# Shaping a nanobody against a Gardnerella endonuclease

A tryptophan on a helix, one turn from a glutamate, marks this site on the target, an endonuclease from Gardnerella. The binder is a nanobody of 124 residues.

Target sequence: MIAGLGHDIVNVSQFAEQMSVSNGWRALFSTRELRQCSIIAKCKHDNEAIHIAARWAGKESVIKAWCEALGAFEAKYPYTLDNTPWNQIEILSDSHGCPSIHLSSEVKEKLVESLKLQSYENVKWHISLSHDGDVKSDCALASVVVILEIL

Starting binder: QVQLQESGGGLVQAGGSLRLSCAASEHSFRIHYVGWFRQAPGKEREFVAAINTPFGTTYYADSVKGRFTISRDNAKRTQYLQMSSLKPEDTAVYYCAASKNSNIDLRPEAFDYWGQGTQVTVSS

In silico complex, binder last:
Amino acid sequence: MIAGLGHDIVNVSQFAEQMSVSNGWRALFSTRELRQCSIIAKCKHDNEAIHIAARWAGKESVIKAWCEALGAFEAKYPYTLDNTPWNQIEILSDSHGCPSIHLSSEVKEKLVESLKLQSYENVKWHISLSHDGDVKSDCALASVVVILEIL
Amino acid sequence: QVQLQESGGGLVQAGGSLRLSCAASEHSFRIHYVGWFRQAPGKEREFVAAINTPFGTTYYADSVKGRFTISRDNAKRTQYLQMSSLKPEDTAVYYCAASKNSNIDLRPEAFDYWGQGTQVTVSS
Repeated sequence: MIAGLGHDIVNVSQFAEQMSVSNGWRALFSTRELRQCSIIAKCKHDNEAIHIAARWAGKESVIKAWCEALGAFEAKYPYTLDNTPWNQIEILSDSHGCPSIHLSSEVKEKLVESLKLQSYENVKWHISLSHDGDVKSDCALASVVVILEIL
Repeated sequence: QVQLQESGGGLVQAGGSLRLSCAASEHSFRIHYVGWFRQAPGKEREFVAAINTPFGTTYYADSVKGRFTISRDNAKRTQYLQMSSLKPEDTAVYYCAASKNSNIDLRPEAFDYWGQGTQVTVSS
């Protein structure tokens, strides 16, 4: 059963501008996420801001899919306005270069509890990630779609 | 549906301080912006301050920069507006507002949820 769908579009130039204001945004990502983004940017000879923005869109899409499922069960989002553990919701490239979602045990536990599931083994994530445009362009976008499936 | 509840309004002398609170109910969706607007009699509702979640970036109207501070308590679903060096022109009904829009838009029309408002009166 598809329990939720999340989609998010990030304006990369606005995101890059937020990144330049301070370094507080780094806490929203895991160390390994940021390392992968840096490596991808070097390999592609582009700006890491595009890849970080795409991971942010992925995290948002995960939450939107989760919140859709919560709404269907009249359940409540388990975090407050601002304490979502973003760095524990990782968007990483797998061994084939495809995006994949990795949750900490704490986040997995909150997901299972909030949706009243038997086990996290019944949870399957689907993710598709695209970005286009130059970081210096007002048209540069990152777009991620996430499906939360419960087997 | 999120429900927003303001508190902390009242009467204060010019030069004084006041802290407004806004508590949000439990909800099934993520809020990207929480902020404060105000409306004086016969005037349009105007932006005061906002905070982005999760970046924590703060935004202030020019008329309040350096005097007002927006902050949040992640554990309590609560955000605060600390008002200092208050002036008679700060007299208004203050509204807590929240937006589900992930892109920045500080116009009142871009905010999806509103509190009932709390009166702040600054006397000379």

All structures and outcomes here are computed rather than measured, and reflect how a model judges each variant's interface. Each step mutates the template, meaning the best design so far, and is compared with it.

## CDR2 at the target's helices and loop

Is F to N at position 55 harmful or helpful to the complex with the target?

Prediction: Harmful. The binder's F55, in CDR2, nestles among target F15, Q18, W25, L28 and W56. With asparagine, the model cannot place the binder reliably. A small polar amide probably suits this largely hydrophobic pocket poorly.

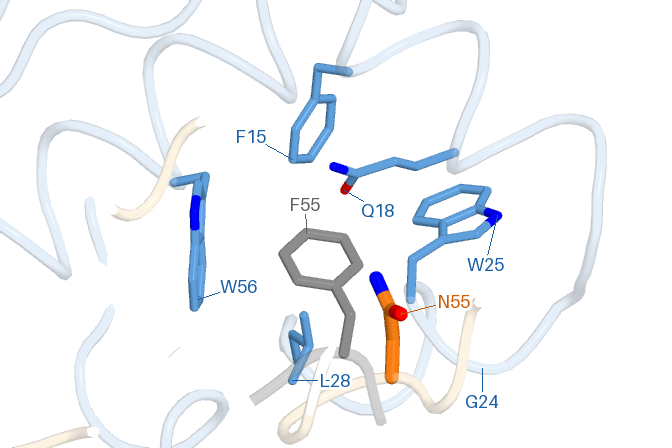
F to N at position 55, with the old side chain gray, the new one orange, and target F15, Q18, W25, L28 and W56 blue. Here and below, any dashes link polar atoms that lie close in one sampled model; a bond that most other predictions lack is treated as absent in the text.

Gain, loss or no change from F to D at position 55?

Prediction: Loss. Aspartate also leaves the binder's placement uncertain. It removes the ring that fills the pocket, and burying a charge there would likely be costly.

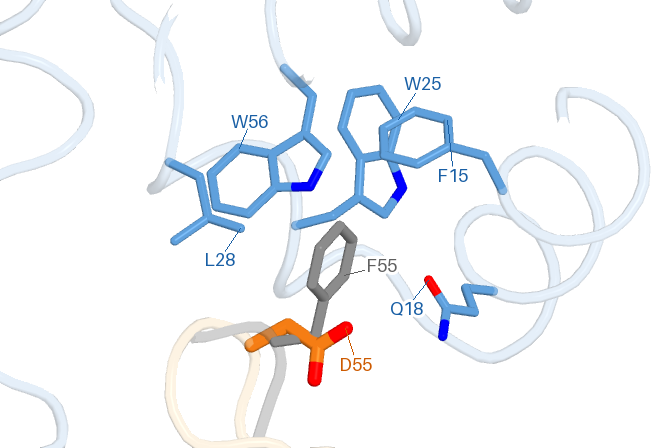
F to D at position 55, laid onto the earlier pose beside target F15, Q18, W25, L28 and W56.

Good or bad for binding: T to M at position 53?

Prediction: Good. This CDR2 threonine only grazes target L81 and D82, whereas methionine rests against L81, plausibly thanks to its longer nonpolar chain. Binder F29 also gains contact with target C67 and Y77. M53 enters the template.

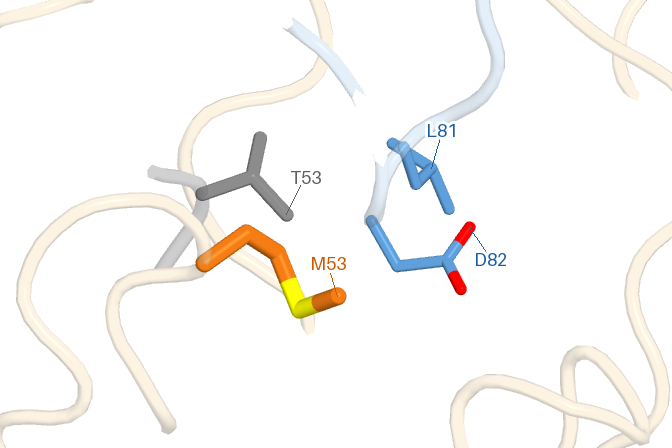
T to M at position 53, with target L81 and D82.

## CDR1 and its hydrophobic patch

Is F to E at position 29 harmful or helpful to the complex?

Prediction: Harmful. The CDR1 phenylalanine lies against target I63, C67, Y77, P78 and Y79. Glutamate gives these up and merely brushes target L81, while binder H32 loses target W56. The patch appears to prefer a nonpolar ring to a carboxylate.

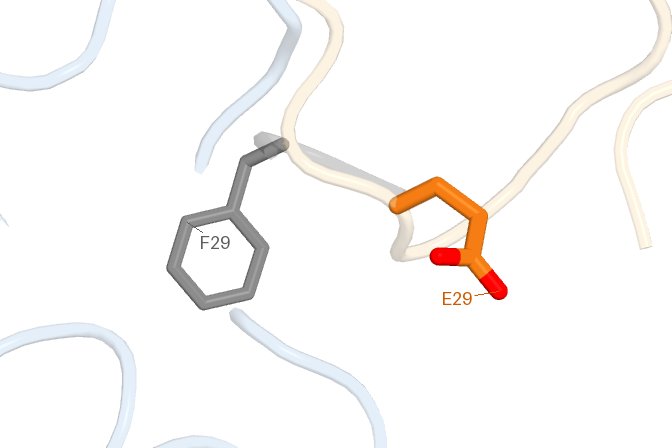
F to E at position 29, with the old binder laid onto the new pose.

## CDR3 along the target's strand

Gain, loss or no change from N to Q at position 103?

Prediction: Loss. The CDR3 asparagine hydrogen-bonds to the backbone of target I9 and N11 and leans on V10. Glutamine hardly engages them, suggesting that one extra methylene puts the amide out of register. Hydrogen bonds from binder S102 to target D8 and from binder Y59 to target Q18 also disappear.

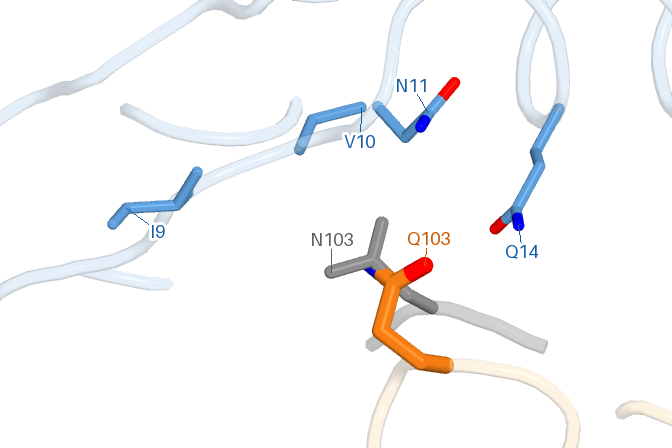
N to Q at position 103, with target I9, V10, N11 and Q14.

Good or bad for binding: S to F at position 102?

Prediction: Bad. Serine's hydrogen bond to target D8 gives way to ring contacts with target F15, Q18 and W56, and binder H32 loses its hold on that tryptophan. The added packing apparently fails to repay these losses.

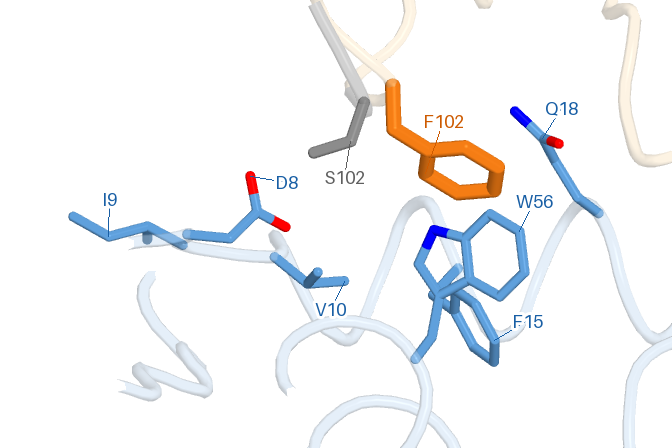
S to F at position 102, with target D8, F15, Q18 and W56.

Is S to D at position 102 harmful or helpful to the complex?

Prediction: Helpful. Aspartate trades the hydrogen bond to target D8 for one to target W56, whose indole NH suits a carboxylate. That bond may outweigh both the like charge of D8 nearby and the loss of bonds from binder Y33 and Y59 to target Q18, though the contacts leave the balance unclear. D102 joins the template.

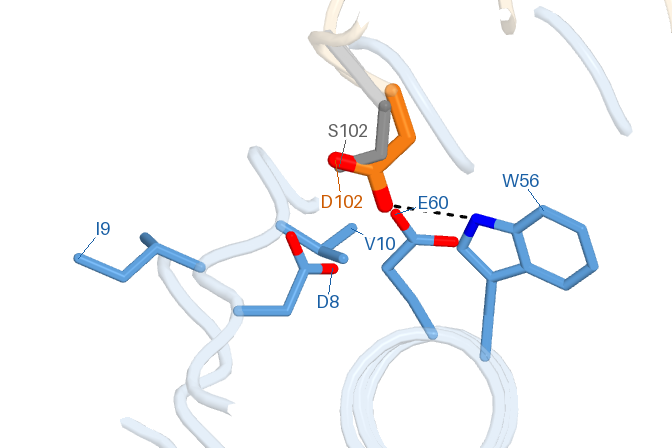
S to D at position 102, with target D8, W56 and E60.

## Across the three binding loops

Gain, loss or no change from Y to F at position 33?

Prediction: No appreciable change. This CDR1 tyrosine only skims target Q18, and phenylalanine makes no lasting contact, so the hydroxyl seems dispensable. The template keeps Y33.

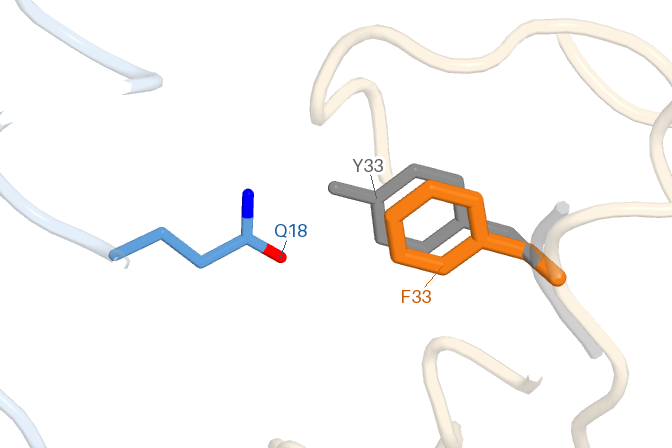
Y to F at position 33, with target Q18.

Good or bad for binding: I to F at position 104?

Prediction: Bad. The CDR3 isoleucine touches target Q14 and hydrogen-bonds to it through its own backbone. Phenylalanine keeps neither contact, and the binder shifts. CDR1 finds some new partners, but its F29 leaves target C67 and Y77. The ring may be too bulky for the original fit.

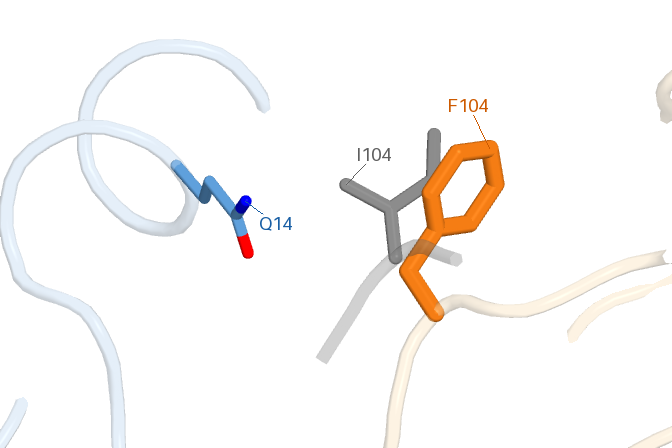
I to F at position 104, with target Q14.

Is P to F at position 54 harmful or helpful to the complex?

Prediction: Neither; roughly neutral. Phenylalanine retains this CDR2 proline's contacts with target L28 and W56 and adds L81 and W86. Binder Y33 regains its bond to target Q18, while binder N74 loses target D82. The wider contact brings no clear advantage, and P54 stays.

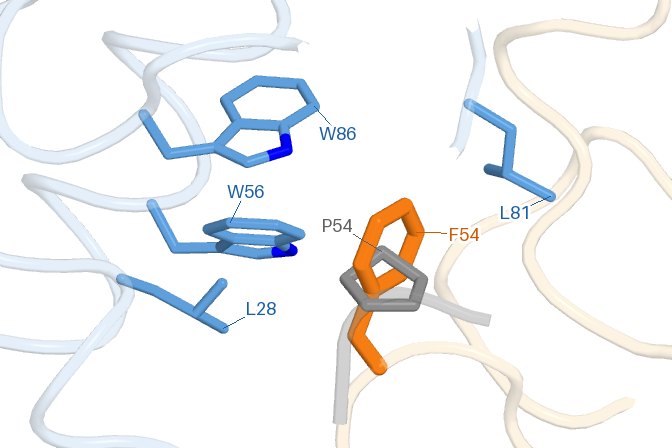
P to F at position 54, with target L28, W56, L81 and W86.

Gain, loss or no change from D to K at position 102?

Prediction: A large loss. Lysine forms a salt bridge with target D8 and a hydrogen bond to the backbone of target I9. However, the bond to target W56 goes, and binder N103 loses both its bonds to the strand. Pairing the charges seems to disrupt a more valuable network.

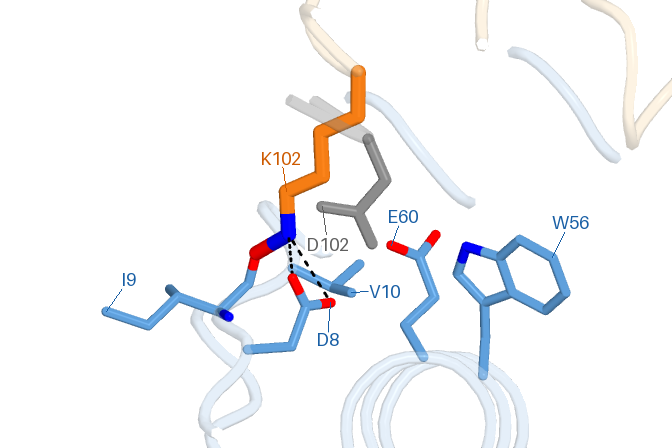
D to K at position 102, with target D8, I9, W56 and E60.

Good or bad for binding: F to M at position 29 together with N to G at position 52?

Prediction: Very bad. In the template, F29 of CDR1 contacts target C67, E74 and Y77, and N52 of CDR2 hydrogen-bonds to target Q18. The double mutant has no dependable modelled placement. Losing the ring, losing the bond or loosening the loop with glycine could each matter, and neither mutation can be singled out.

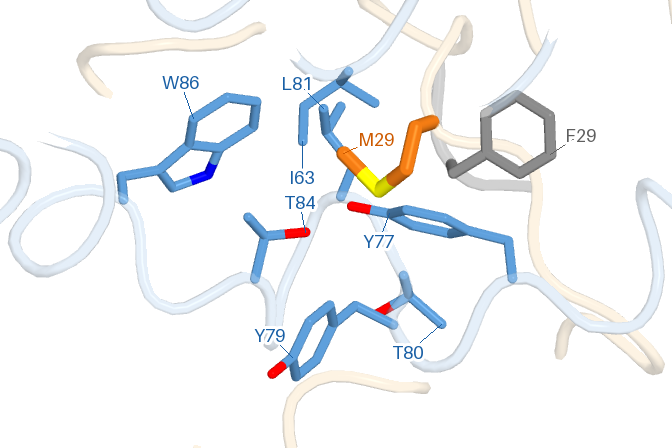
F to M at position 29, with target I63, Y77, Y79, L81 and W86.

Is F to L at position 55 harmful or helpful to the complex?

Prediction: Very harmful. With leucine replacing the ring among target F15, W25, L28 and W56, the model finds no convincing arrangement. Since asparagine and aspartate also fare poorly, the pocket probably needs phenylalanine's size and flat aromatic shape as well as its hydrophobicity.

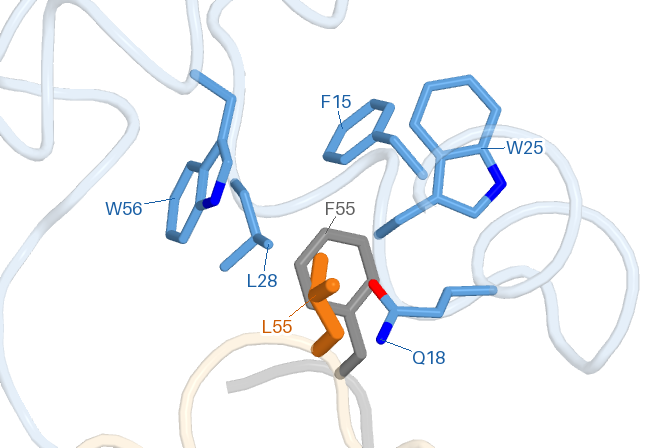
F to L at position 55, with target F15, Q18, W25, L28 and W56.

## CDR1 between the target's loop and helix

Gain, loss or no change from H to D at position 27 together with Y to F at position 33?

Prediction: Gain. Histidine scarcely reaches target T80, whereas aspartate settles against target Y77. Binder S28 gains a hydrogen bond to the backbone of target L81, and binder F29 adds target I63 and Y79. Binder F33 again has no stable partner and is neutral alone, so D27 likely drives the gain, perhaps by reseating CDR1. Both mutations enter the template.

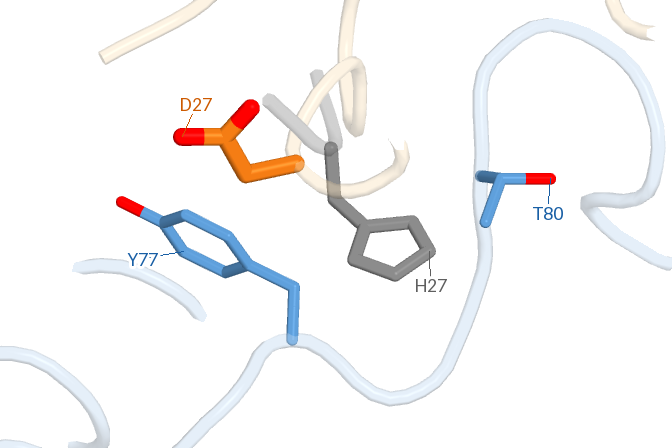
H to D at position 27, with target Y77 and T80.

Good or bad for binding: H to R at position 32?

Prediction: Good. Histidine hydrogen-bonds to target E60 and touches target W56 and W86. Arginine keeps the W86 contact and forms a salt bridge with E60, its dependable positive charge presumably making it the better partner. Framework R77 of the binder also gains a backbone hydrogen bond to target D82. R32 is carried forward.

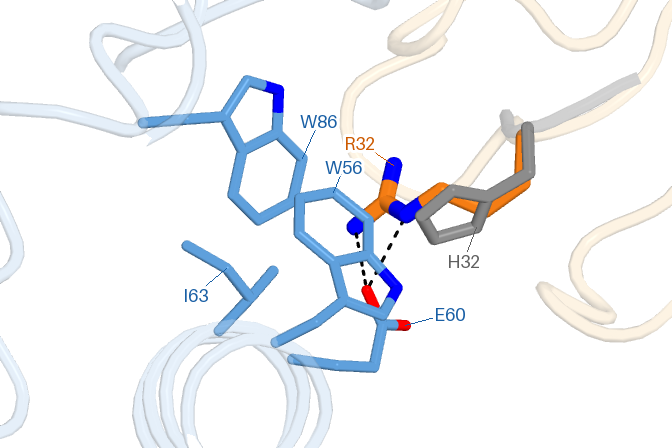
H to R at position 32, with target W56, E60, I63 and W86.

Is R to D at position 32 harmful or helpful to the complex?

Prediction: Very harmful. Aspartate puts a negative charge beside target E60 and drops the contact with target W86. Binder R30 takes up a salt bridge with E60, but this does not rescue the design. Repulsion in place of attraction is the likely cause.

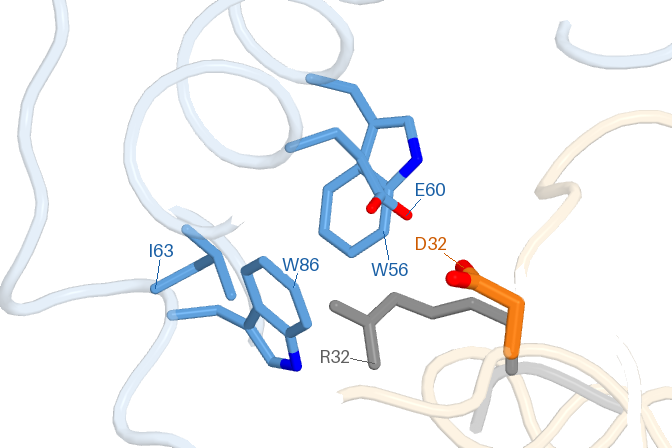
R to D at position 32, with target W56, E60, I63 and W86.

## The whole interface

The best design overall is predicted to bind far better than the start. It carries H to D at position 27, H to R at 32, Y to F at 33, T to M at 53 and S to D at 102.

Final binder: QVQLQESGGGLVQAGGSLRLSCAASEDSFRIRFVGWFRQAPGKEREFVAAINMPFGTTYYADSVKGRFTISRDNAKRTQYLQMSSLKPEDTAVYYCAASKNDNIDLRPEAFDYWGQGTQVTVSS

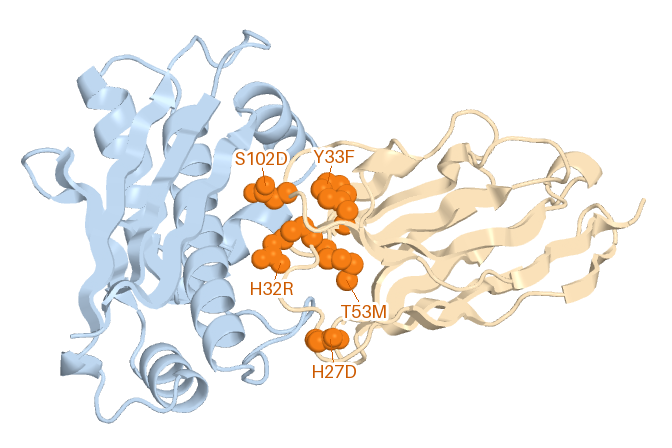
The final complex, with the target pale blue, the binder pale orange and side chains that differ from the start as orange spheres.

What does this target want from a binder?

The predictions favor two aromatic anchors: F55 among target F15, W25, L28 and W56, and F29 against target I63, C67 and Y77 to Y79. They also favor a long nonpolar chain at position 53 for target L81, a positive charge at 32 for target E60, and probably aspartate at 27. In CDR3 they prefer aspartate at 102 bonding to target W56, asparagine at 103 matching the strand's backbone, and isoleucine at 104 beside target Q14. Positions 33 and 54 tolerate phenylalanine without clear benefit.

The changes they disfavor are removing either anchor ring, placing an acid at 32, lengthening the amide at 103, and putting phenylalanine at 102 or 104. Lysine at 102 also fares badly, despite its salt bridge with target D8.